# Mutating a minibinder against a TIGR02453 family protein

The target is a TIGR02453 family protein from Bacteroidota.

Target sequence: MDFKHLLDFLSRLSKNNNKDWFDTHKKEYESLRKEWVDFVGESIRAFGAFDSAMLELDPKKCIFRINRDVRFSKNKDPYKNNFGMSLSSGGKASDFCGYYLHIQPGECFIAGGAYQPMPDKLAAIRQEIDYNFAAFHKIVLDKNFVAQFGSLSGDKLVRPPKGYDIDNPAVEYLKHKGFIAYRKVDDKTLFDKYFMKELITSGKTMKPLIDFLNQAISN

Starting binder sequence: MPEPVSQEEFEAWVREYRENGKPPNDLYVYLEDEEENYYRVRKKDFDIEEYAEKFKLYFLFLFFF

Modelled complex:
């Protein structure tokens, strides 16, 4: 994957975000998309060494369309300024959470977990955190986890969710609506020949969180 | 005015949106407030600036994944 070319293309697309420009550069986009699919395939094989459920994924189904849904947005730009890769058990459409890589000029990141679980899955996650707080707490306080991702990310409620007390030992985690390991990636890191190893290290480090959340969703 | 709906109705709308890349119909937009109560509003009456401060716009968060 030529990440320098991808980031340059995305920068130019952002500055020329219209159909005429995109159509003129369509062959460049299709070439980058093909390289991206190949990189996703490589990522699936590499993640499979520690998470065998990833081996069942089709690389073409782990990527996102370049078109934006602008129906409810002030910004009417027709195209995204990013590429994304989503690796999860049962695929992108499943309720299971997984790993995500985001490529956007100056805004690249590695993430994983439950970004926006459906309300019934959110309730299941909260129930599991409440029931198994010692195990959950150990996962998010792990030294390697904290060194890579800091504290657990995700949107939070101001007050405890319905059915949970303010005195609950897990309350600050129960307020979460998303349960995300997140780490920013500098653009230059993508150019390192060892970037795949860094991606795999991040994946291994967040896997206990993903396993906990998927166990909760399965209950 | 947003009209209260059940969690089940909200979930059905979001699930179909995720599966098809578009809402089941263009009649309603579905909303969630800070207390995890669910609502719908007619699309013709929907103003993103008016509702964005009080309600979480569920489909906007799908944009990041």
């Amino acid at each position: 994957m030529d990440f320098k070319h991808l980031l340059d293309f995305l920068s130019r697309l952002s500055k020329n975000n219209n159909k005429d420009w995109f159509d003129t550069h369509k062959k460049e986009y299709e070439s980058l998309r093909k390289e991206w699919v190949d990189f996703v395939g490589e990522s699936i094989r590499a993640f499979g060494a520690f998470d065998s459920a990833m081996l069942e994924l089709d690389p073409k189904k782990c990527i996102f369309r370049i078109n934006r849904d602008v129906r409810f947005s002030k910004n009417k730009d027709p195209y995204k300024n990013n590429f994304g890769m989503s690796l999860s058990s049962g695929g992108k459409a499943s309720d299971f959470c997984g790993y995500y890589l985001h490529i956007q000029p100056g805004e690249c990141f590695i993430a994983g977990g439950a970004y926006q679980p459906m309300p019934d899955k959110l309730a299941a996650i909260r129930q599991e955190i409440d029931y198994n707080f010692a195990a959950f707490h150990k996962i998010v306080l792990d030294k390697n986890f904290v060194a890579q991702f800091g504290s657990l990310s995700g949107d939070k409620l101001v007050r405890p969710p319905k059915g949970y007390d303010i005195d609950n030992p897990a309350v600050e985690y129960l307020k979460h609506k998303g349960f995300i390991a997140y780490r920013k990636v500098d653009d230059k890191t993508l150019f390192d020949k060892y970037f795949m190893k860094e991606l795999i290290t991040s994946g291994k480090t967040m896997k206990p969180l993903i396993d906990f959340l998927n166990q909760a969703i399965s209950n | 005015m947003p009209e209260p709906v059940s969690q089940e109705e909200f979930e059905a709308w979001v699930r179909e949106y995720r599966e098809n890349g578009k809402p089941p119909n263009d009649l309603y937009v579905y909303l969630e407030d800070e207390e995890e109560n669910y609502y719908r509003v007619r699309k013709k009456d929907f103003d993103i600036e008016e509702y964005a401060e009080k309600f979480k716009l569920y489909f906007l968060f799908l944009f990041f994944f």

All structures and binding changes described here are computational predictions, not experimental observations.

## Design 1: Lys43 to Met

The starting binder is the first template. Its loop residue Lys43, which rests against target Phe72, becomes Met. The model predicts a much stronger interface, and this design becomes the template.

Met43 keeps the Phe72 contact, probably suiting the aromatic ring better because it carries no charge. Elsewhere, binder Arg15, Leu60 and Phe65 gain contacts with target Asp95, Phe72 and Phe109, respectively, while binder Phe61 leaves target Gln116.

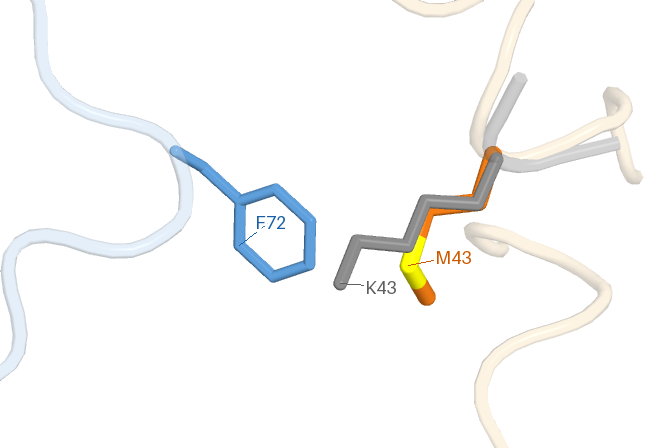
Binder Lys43 (gray) to Met (orange), beside target Phe72 (blue). Only one of the repeated predictions is pictured each time, with dashes for its possible hydrogen bonds; only those that persist from model to model count as bonds in the text.

## Design 2: Glu11 to Met and Arg18 to Ala

Both mutations lie in binder helix 1. Glu11 touches target Met118, Pro119 and Asp120 and hydrogen-bonds to the Asp120 backbone. Arg18 touches target Met118 and hydrogen-bonds to the backbone of target Gln116. The pair is likely a large setback, so the template stays.

Met11 retains the packing without the hydrogen bond, and Ala18 makes no lasting contact. Either loss could matter, and this design cannot separate them.

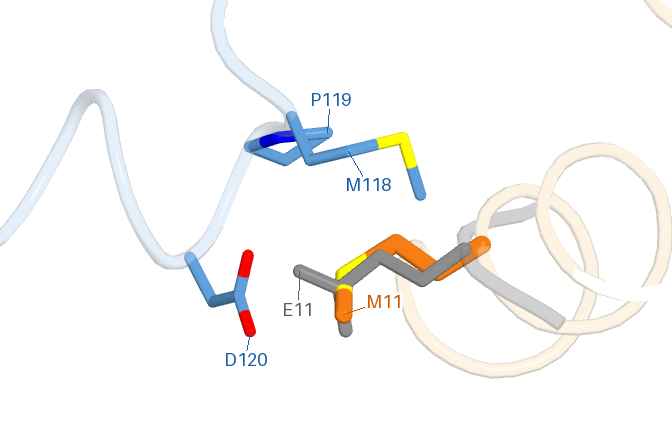
Glu11 to Met, with target Met118, Pro119 and Asp120.

## Design 3: Arg18 to Tyr

Binder Arg18, which contacts target Gln116 and Met118, now changes alone. The Tyr variant is predicted to lose considerable affinity and is set aside.

Tyr18 only grazes Gln116, and the binder shifts on the target. A rigid ring apparently cannot reproduce the hydrogen bond made by arginine's long, flexible side chain.

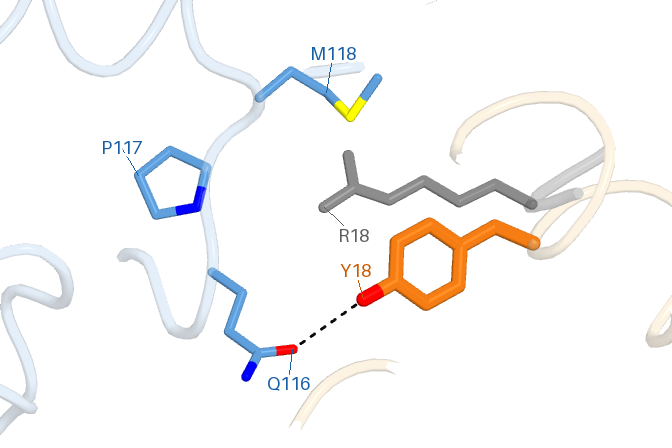
Arg18 to Tyr, with target Gln116, Pro117 and Met118.

## Design 4: Lys56 to Phe

Binder loop residue Lys56 pairs with target Asp155 in the starting complex but has no stable partner in the template. With Phe in its place, the modelled interface strengthens, and this design becomes the template.

Phe56 lies against target Asp155, Leu157 and Lys177. The leucine and the hydrocarbon stem of the lysine plausibly offer the ring a nonpolar surface to cover.

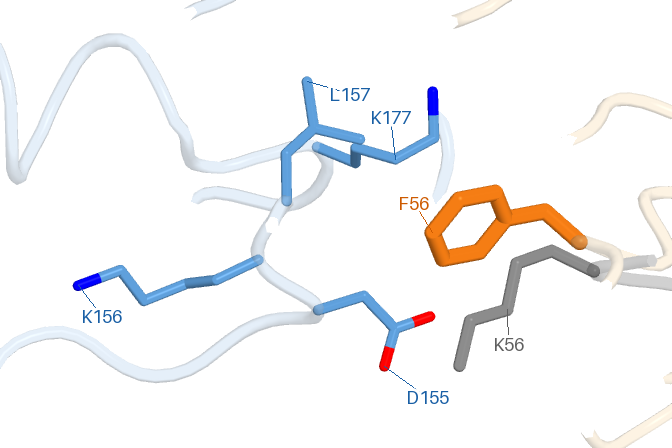
Lys56 to Phe, with target Asp155, Lys156, Leu157 and Lys177.

## Design 5: Glu11 to Ile

Binder Glu11, lying along target Met118, Pro119 and Asp120, becomes Ile. The computed verdict is roughly neutral, and the template keeps Glu11.

Ile11 touches Pro119 and Asp120 but gives up Met118 and the backbone hydrogen bond. Relief of the repulsion between Glu11 and Asp120 may offset those losses.

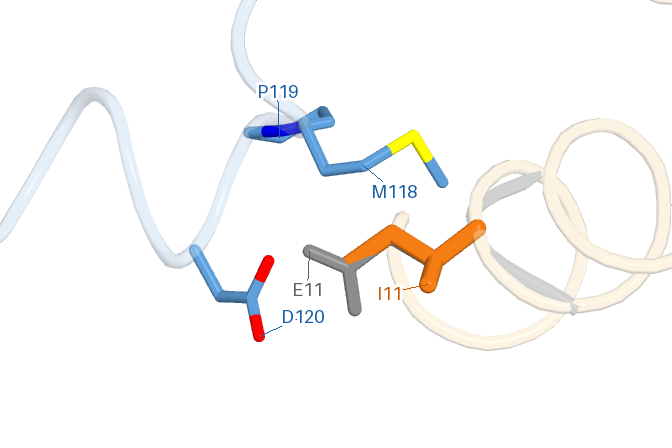
Glu11 to Ile, with target Met118, Pro119 and Asp120.

## Design 6: Arg18 to Lys

Lys preserves the positive charge of binder Arg18, which hydrogen-bonds to the target Gln116 backbone. Introducing it is expected to lower binding sharply, so the template is unchanged.

Lys18 finds no consistent partner. Charge alone therefore seems insufficient, and the reach and hydrogen-bonding geometry of arginine's guanidinium group probably matter.

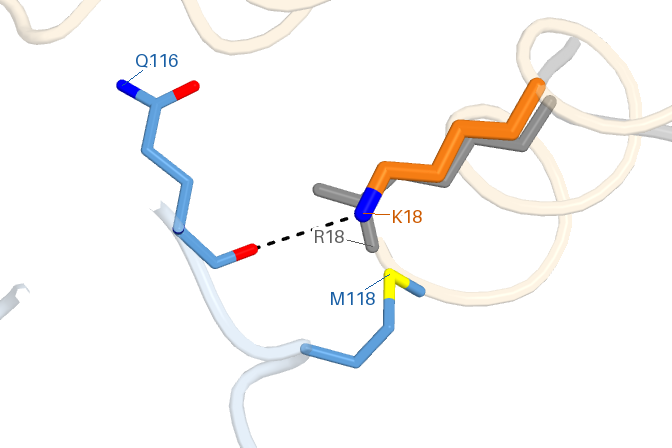
Arg18 to Lys, with target Gln116 and Met118.

## Design 7: Arg18 to Phe

A nonpolar ring replaces binder Arg18, the hydrogen-bond donor to target Gln116. According to the model, the interface weakens greatly, and the mutation is dropped.

Phe18 leans on target Met118, but its ring cannot donate the hydrogen bond. Binder Arg15 and Tyr17 also lose their contacts with target Met118 and Asp69, respectively. Nonpolar packing appears to be a poor substitute here.

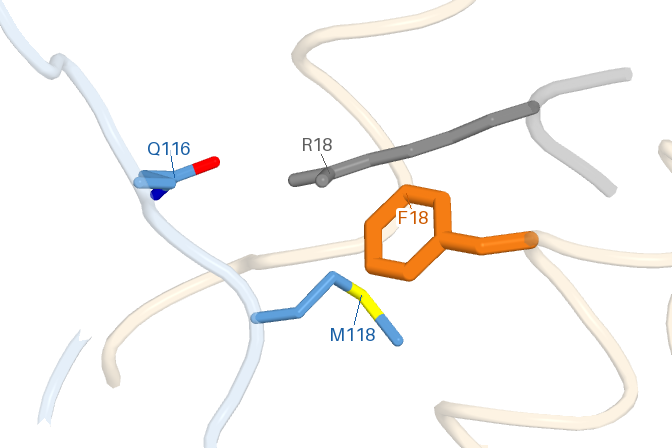
Arg18 to Phe, with target Gln116 and Met118.

## Design 8: Glu11 to Val and Phe56 to Glu

In the template, Glu11 contacts target Met118, Pro119 and Asp120, while Phe56 covers target Asp155, Leu157 and Lys177. Changing them to Val and Glu is likely a major setback, and neither is kept.

Val11 reaches only Pro119. Glu56 loses the ring's packing and puts a negative charge near Asp155. That exchange is a plausible cause, although Val11 may contribute.

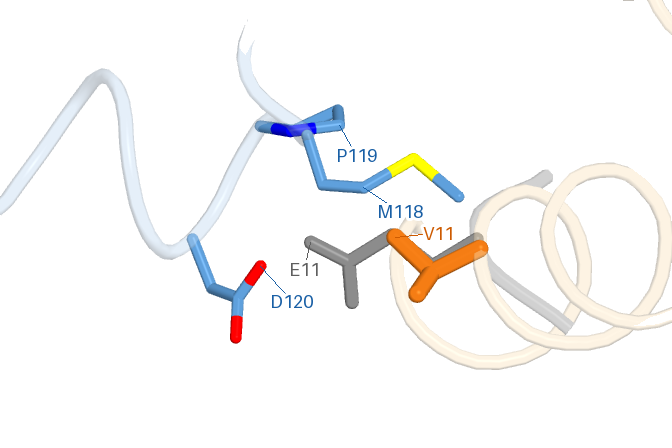
Glu11 to Val, with target Met118, Pro119 and Asp120.

## Design 9: Phe56 to Trp

This mutation enlarges the binder ring that meets target Asp155, Leu157 and Lys177. The Trp variant loses predicted affinity, so Phe56 stays.

Trp56 still touches Asp155 and Lys177 but misses Leu157, and binder Ile48 leaves target Phe72. Fit against the leucine may count for more than ring size.

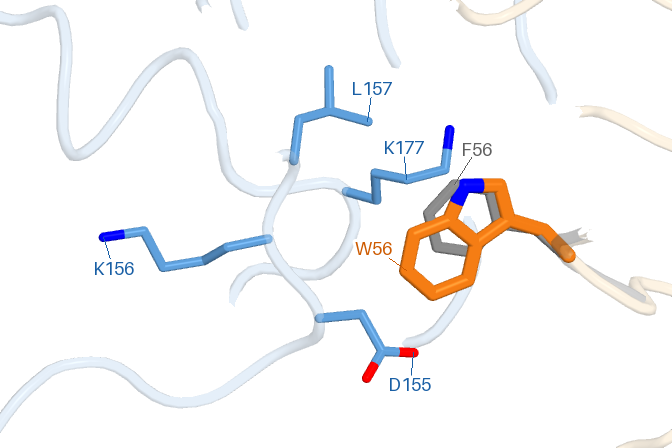
Phe56 to Trp, with target Asp155, Lys156, Leu157 and Lys177.

## Design 10: Glu19 to Lys and Glu49 to Asp

Glu19, in binder helix 1, has no persistent target contact. Glu49, in helix 2, lies against target Lys74 and forms a salt bridge with it. When both mutations are applied, binding is expected to strengthen, and this design becomes the template.

Lys19 also lacks a partner, and Asp49 keeps the same interactions with Lys74. These contacts do not explain the gain, and neither mutation can be credited alone.

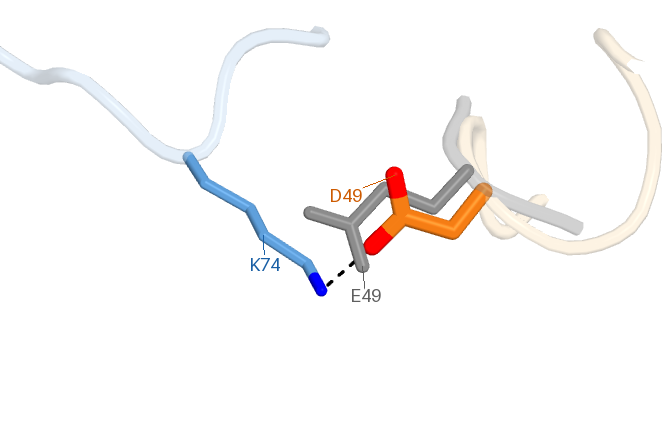
Glu49 to Asp, with target Lys74.

## Design 11: Phe59 to Arg and Phe61 to Asp

In binder helix 3, Phe59 meets target Phe72 and Phe61 meets target Tyr115. Both become charged residues. The computed verdict is a heavy loss, and the template stands.

The binder changes position, with Arg59 just brushing target Gln116 and Asp61 lying against target Lys80. Binder Arg18 also loses a hydrogen bond to Gln116. Removing two aromatic contacts probably costs more than the new interactions return.

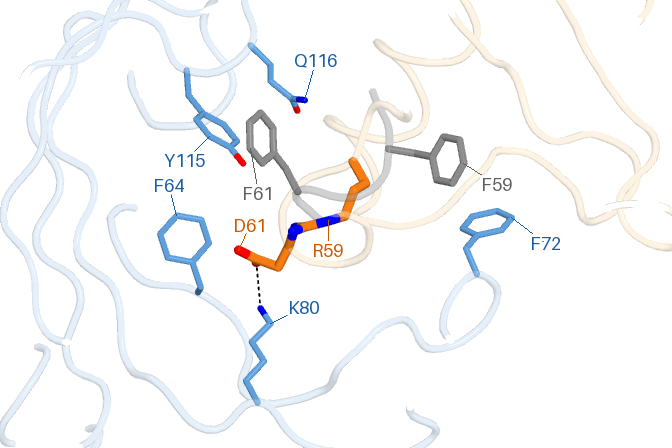
Phe59 to Arg and Phe61 to Asp, with target Phe64, Phe72, Lys80, Tyr115 and Gln116.

## Design 12: Tyr17 to Met

In helix 1 of the template, Tyr17 hydrogen-bonds to target Arg71 and touches target Phe72. Introducing Met is predicted to lower binding, so Tyr17 is retained.

Met17 holds neither contact, and new contacts from binder Glu34 and Glu35 do not appear to compensate. Tyrosine probably suits this site by supplying both a hydroxyl group and an aromatic ring.

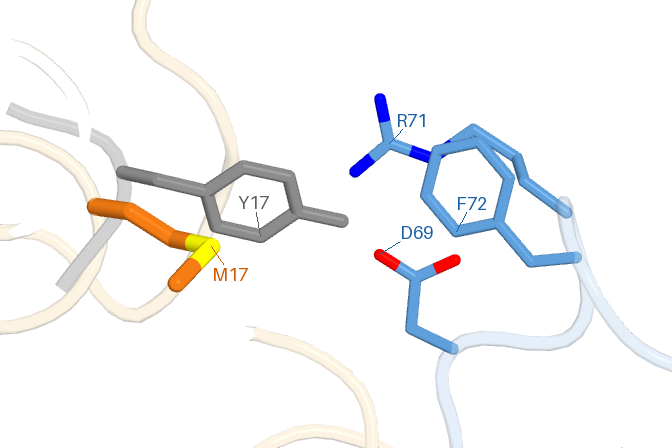
Tyr17 to Met, with target Asp69, Arg71 and Phe72.

## Design 13: Phe59 to Asp and Phe63 to Arg

Binder Phe59 and Phe63, both in helix 3, rest on target Phe72 and Asp69, respectively. The model indicates that the two mutations weaken the interface, and neither is carried forward.

Asp59 touches target Tyr115 and hydrogen-bonds through its own backbone to target Gln116. Arg63 settles on no partner, despite a charge complementary to Asp69. Binder Phe61 gains contact with Phe72, which may cushion the loss of the two rings.

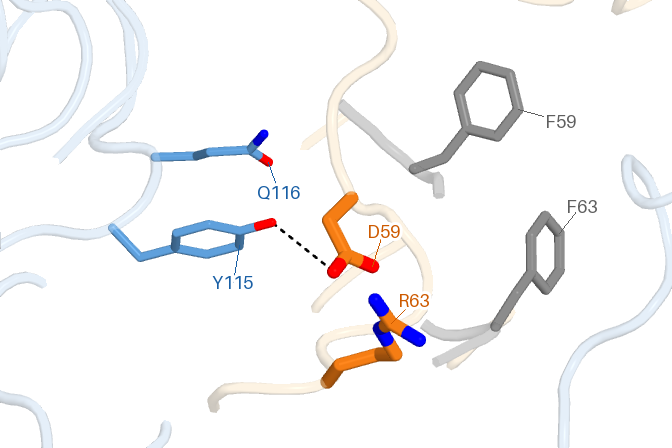
Phe59 to Asp and Phe63 to Arg, with target Tyr115 and Gln116 and the old binder superimposed on the new pose.

## Design 14: Glu34 to Phe

Binder loop residue Glu34 only skims target Leu157 and Val158. Replacing it with Phe is likely a severe setback, so the template remains.

Phe34 sits against Val158, and their backbones share a hydrogen bond. However, binder Gln7 and Phe10 lose target Pro119, and binder Glu11 loses target Met118. A closer fit at this loop seems to come at the expense of helix 1.

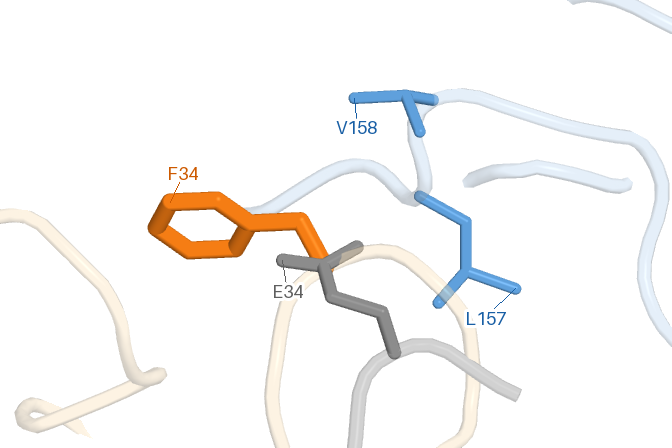
Glu34 to Phe, with target Leu157 and Val158.

## Design 15: Arg18 to Asn

In the template, Arg18 hydrogen-bonds to both the backbone and side chain of target Gln116. The Asn variant has far lower predicted affinity and is not kept.

Asn18 makes no sustained contact. Its amide can form hydrogen bonds, but the side chain is probably too short to span the gap.

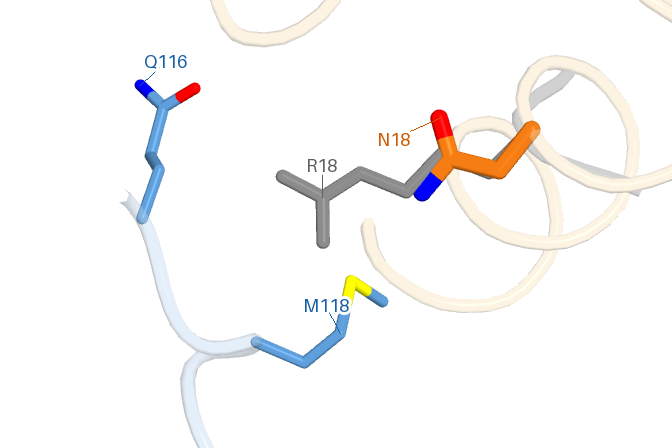
Arg18 to Asn, with target Gln116 and Met118.

## What the target wants from a binder

Design 10 is the best overall and is predicted to bind far better than the start, with a confidently modelled interface. It carries Glu19 to Lys, Lys43 to Met, Glu49 to Asp and Lys56 to Phe.

Final binder sequence: MPEPVSQEEFEAWVREYRKNGKPPNDLYVYLEDEEENYYRVRMKDFDIDEYAEKFFLYFLFLFFF

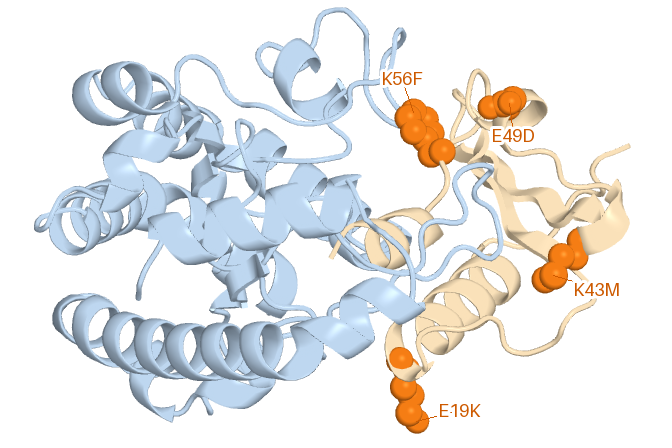
The final complex, with the target pale blue, the binder pale orange and side chains that differ from the start as orange spheres.

The predictions favor nonpolar and aromatic side chains around target Phe72, supplied by binder Tyr17, Val29, Met43, Phe46 and Phe59. At binder position 56, beside target Leu157 and Lys177, they prefer Phe to Lys or Trp. At position 18 they strongly favor Arg, hydrogen-bonded to target Gln116, over every replacement tried. Nearby, helix 1 lies along target Met118 and Pro119, where binder position 11 accepts Glu or Ile.

Acidic binder residues meet the target's basic ones in the final model: Glu32 pairs with Lys177, Glu35 with Arg159, Glu36 with Arg126 and Lys177, and Asp49 with Lys74. No design tests these salt bridges individually.

The predictions disfavor replacing Arg18, trading Tyr17 for Met, exchanging pairs of helix 3 phenylalanines for charged residues, and placing Phe at position 34, where a local gain in contact accompanies losses along helix 1.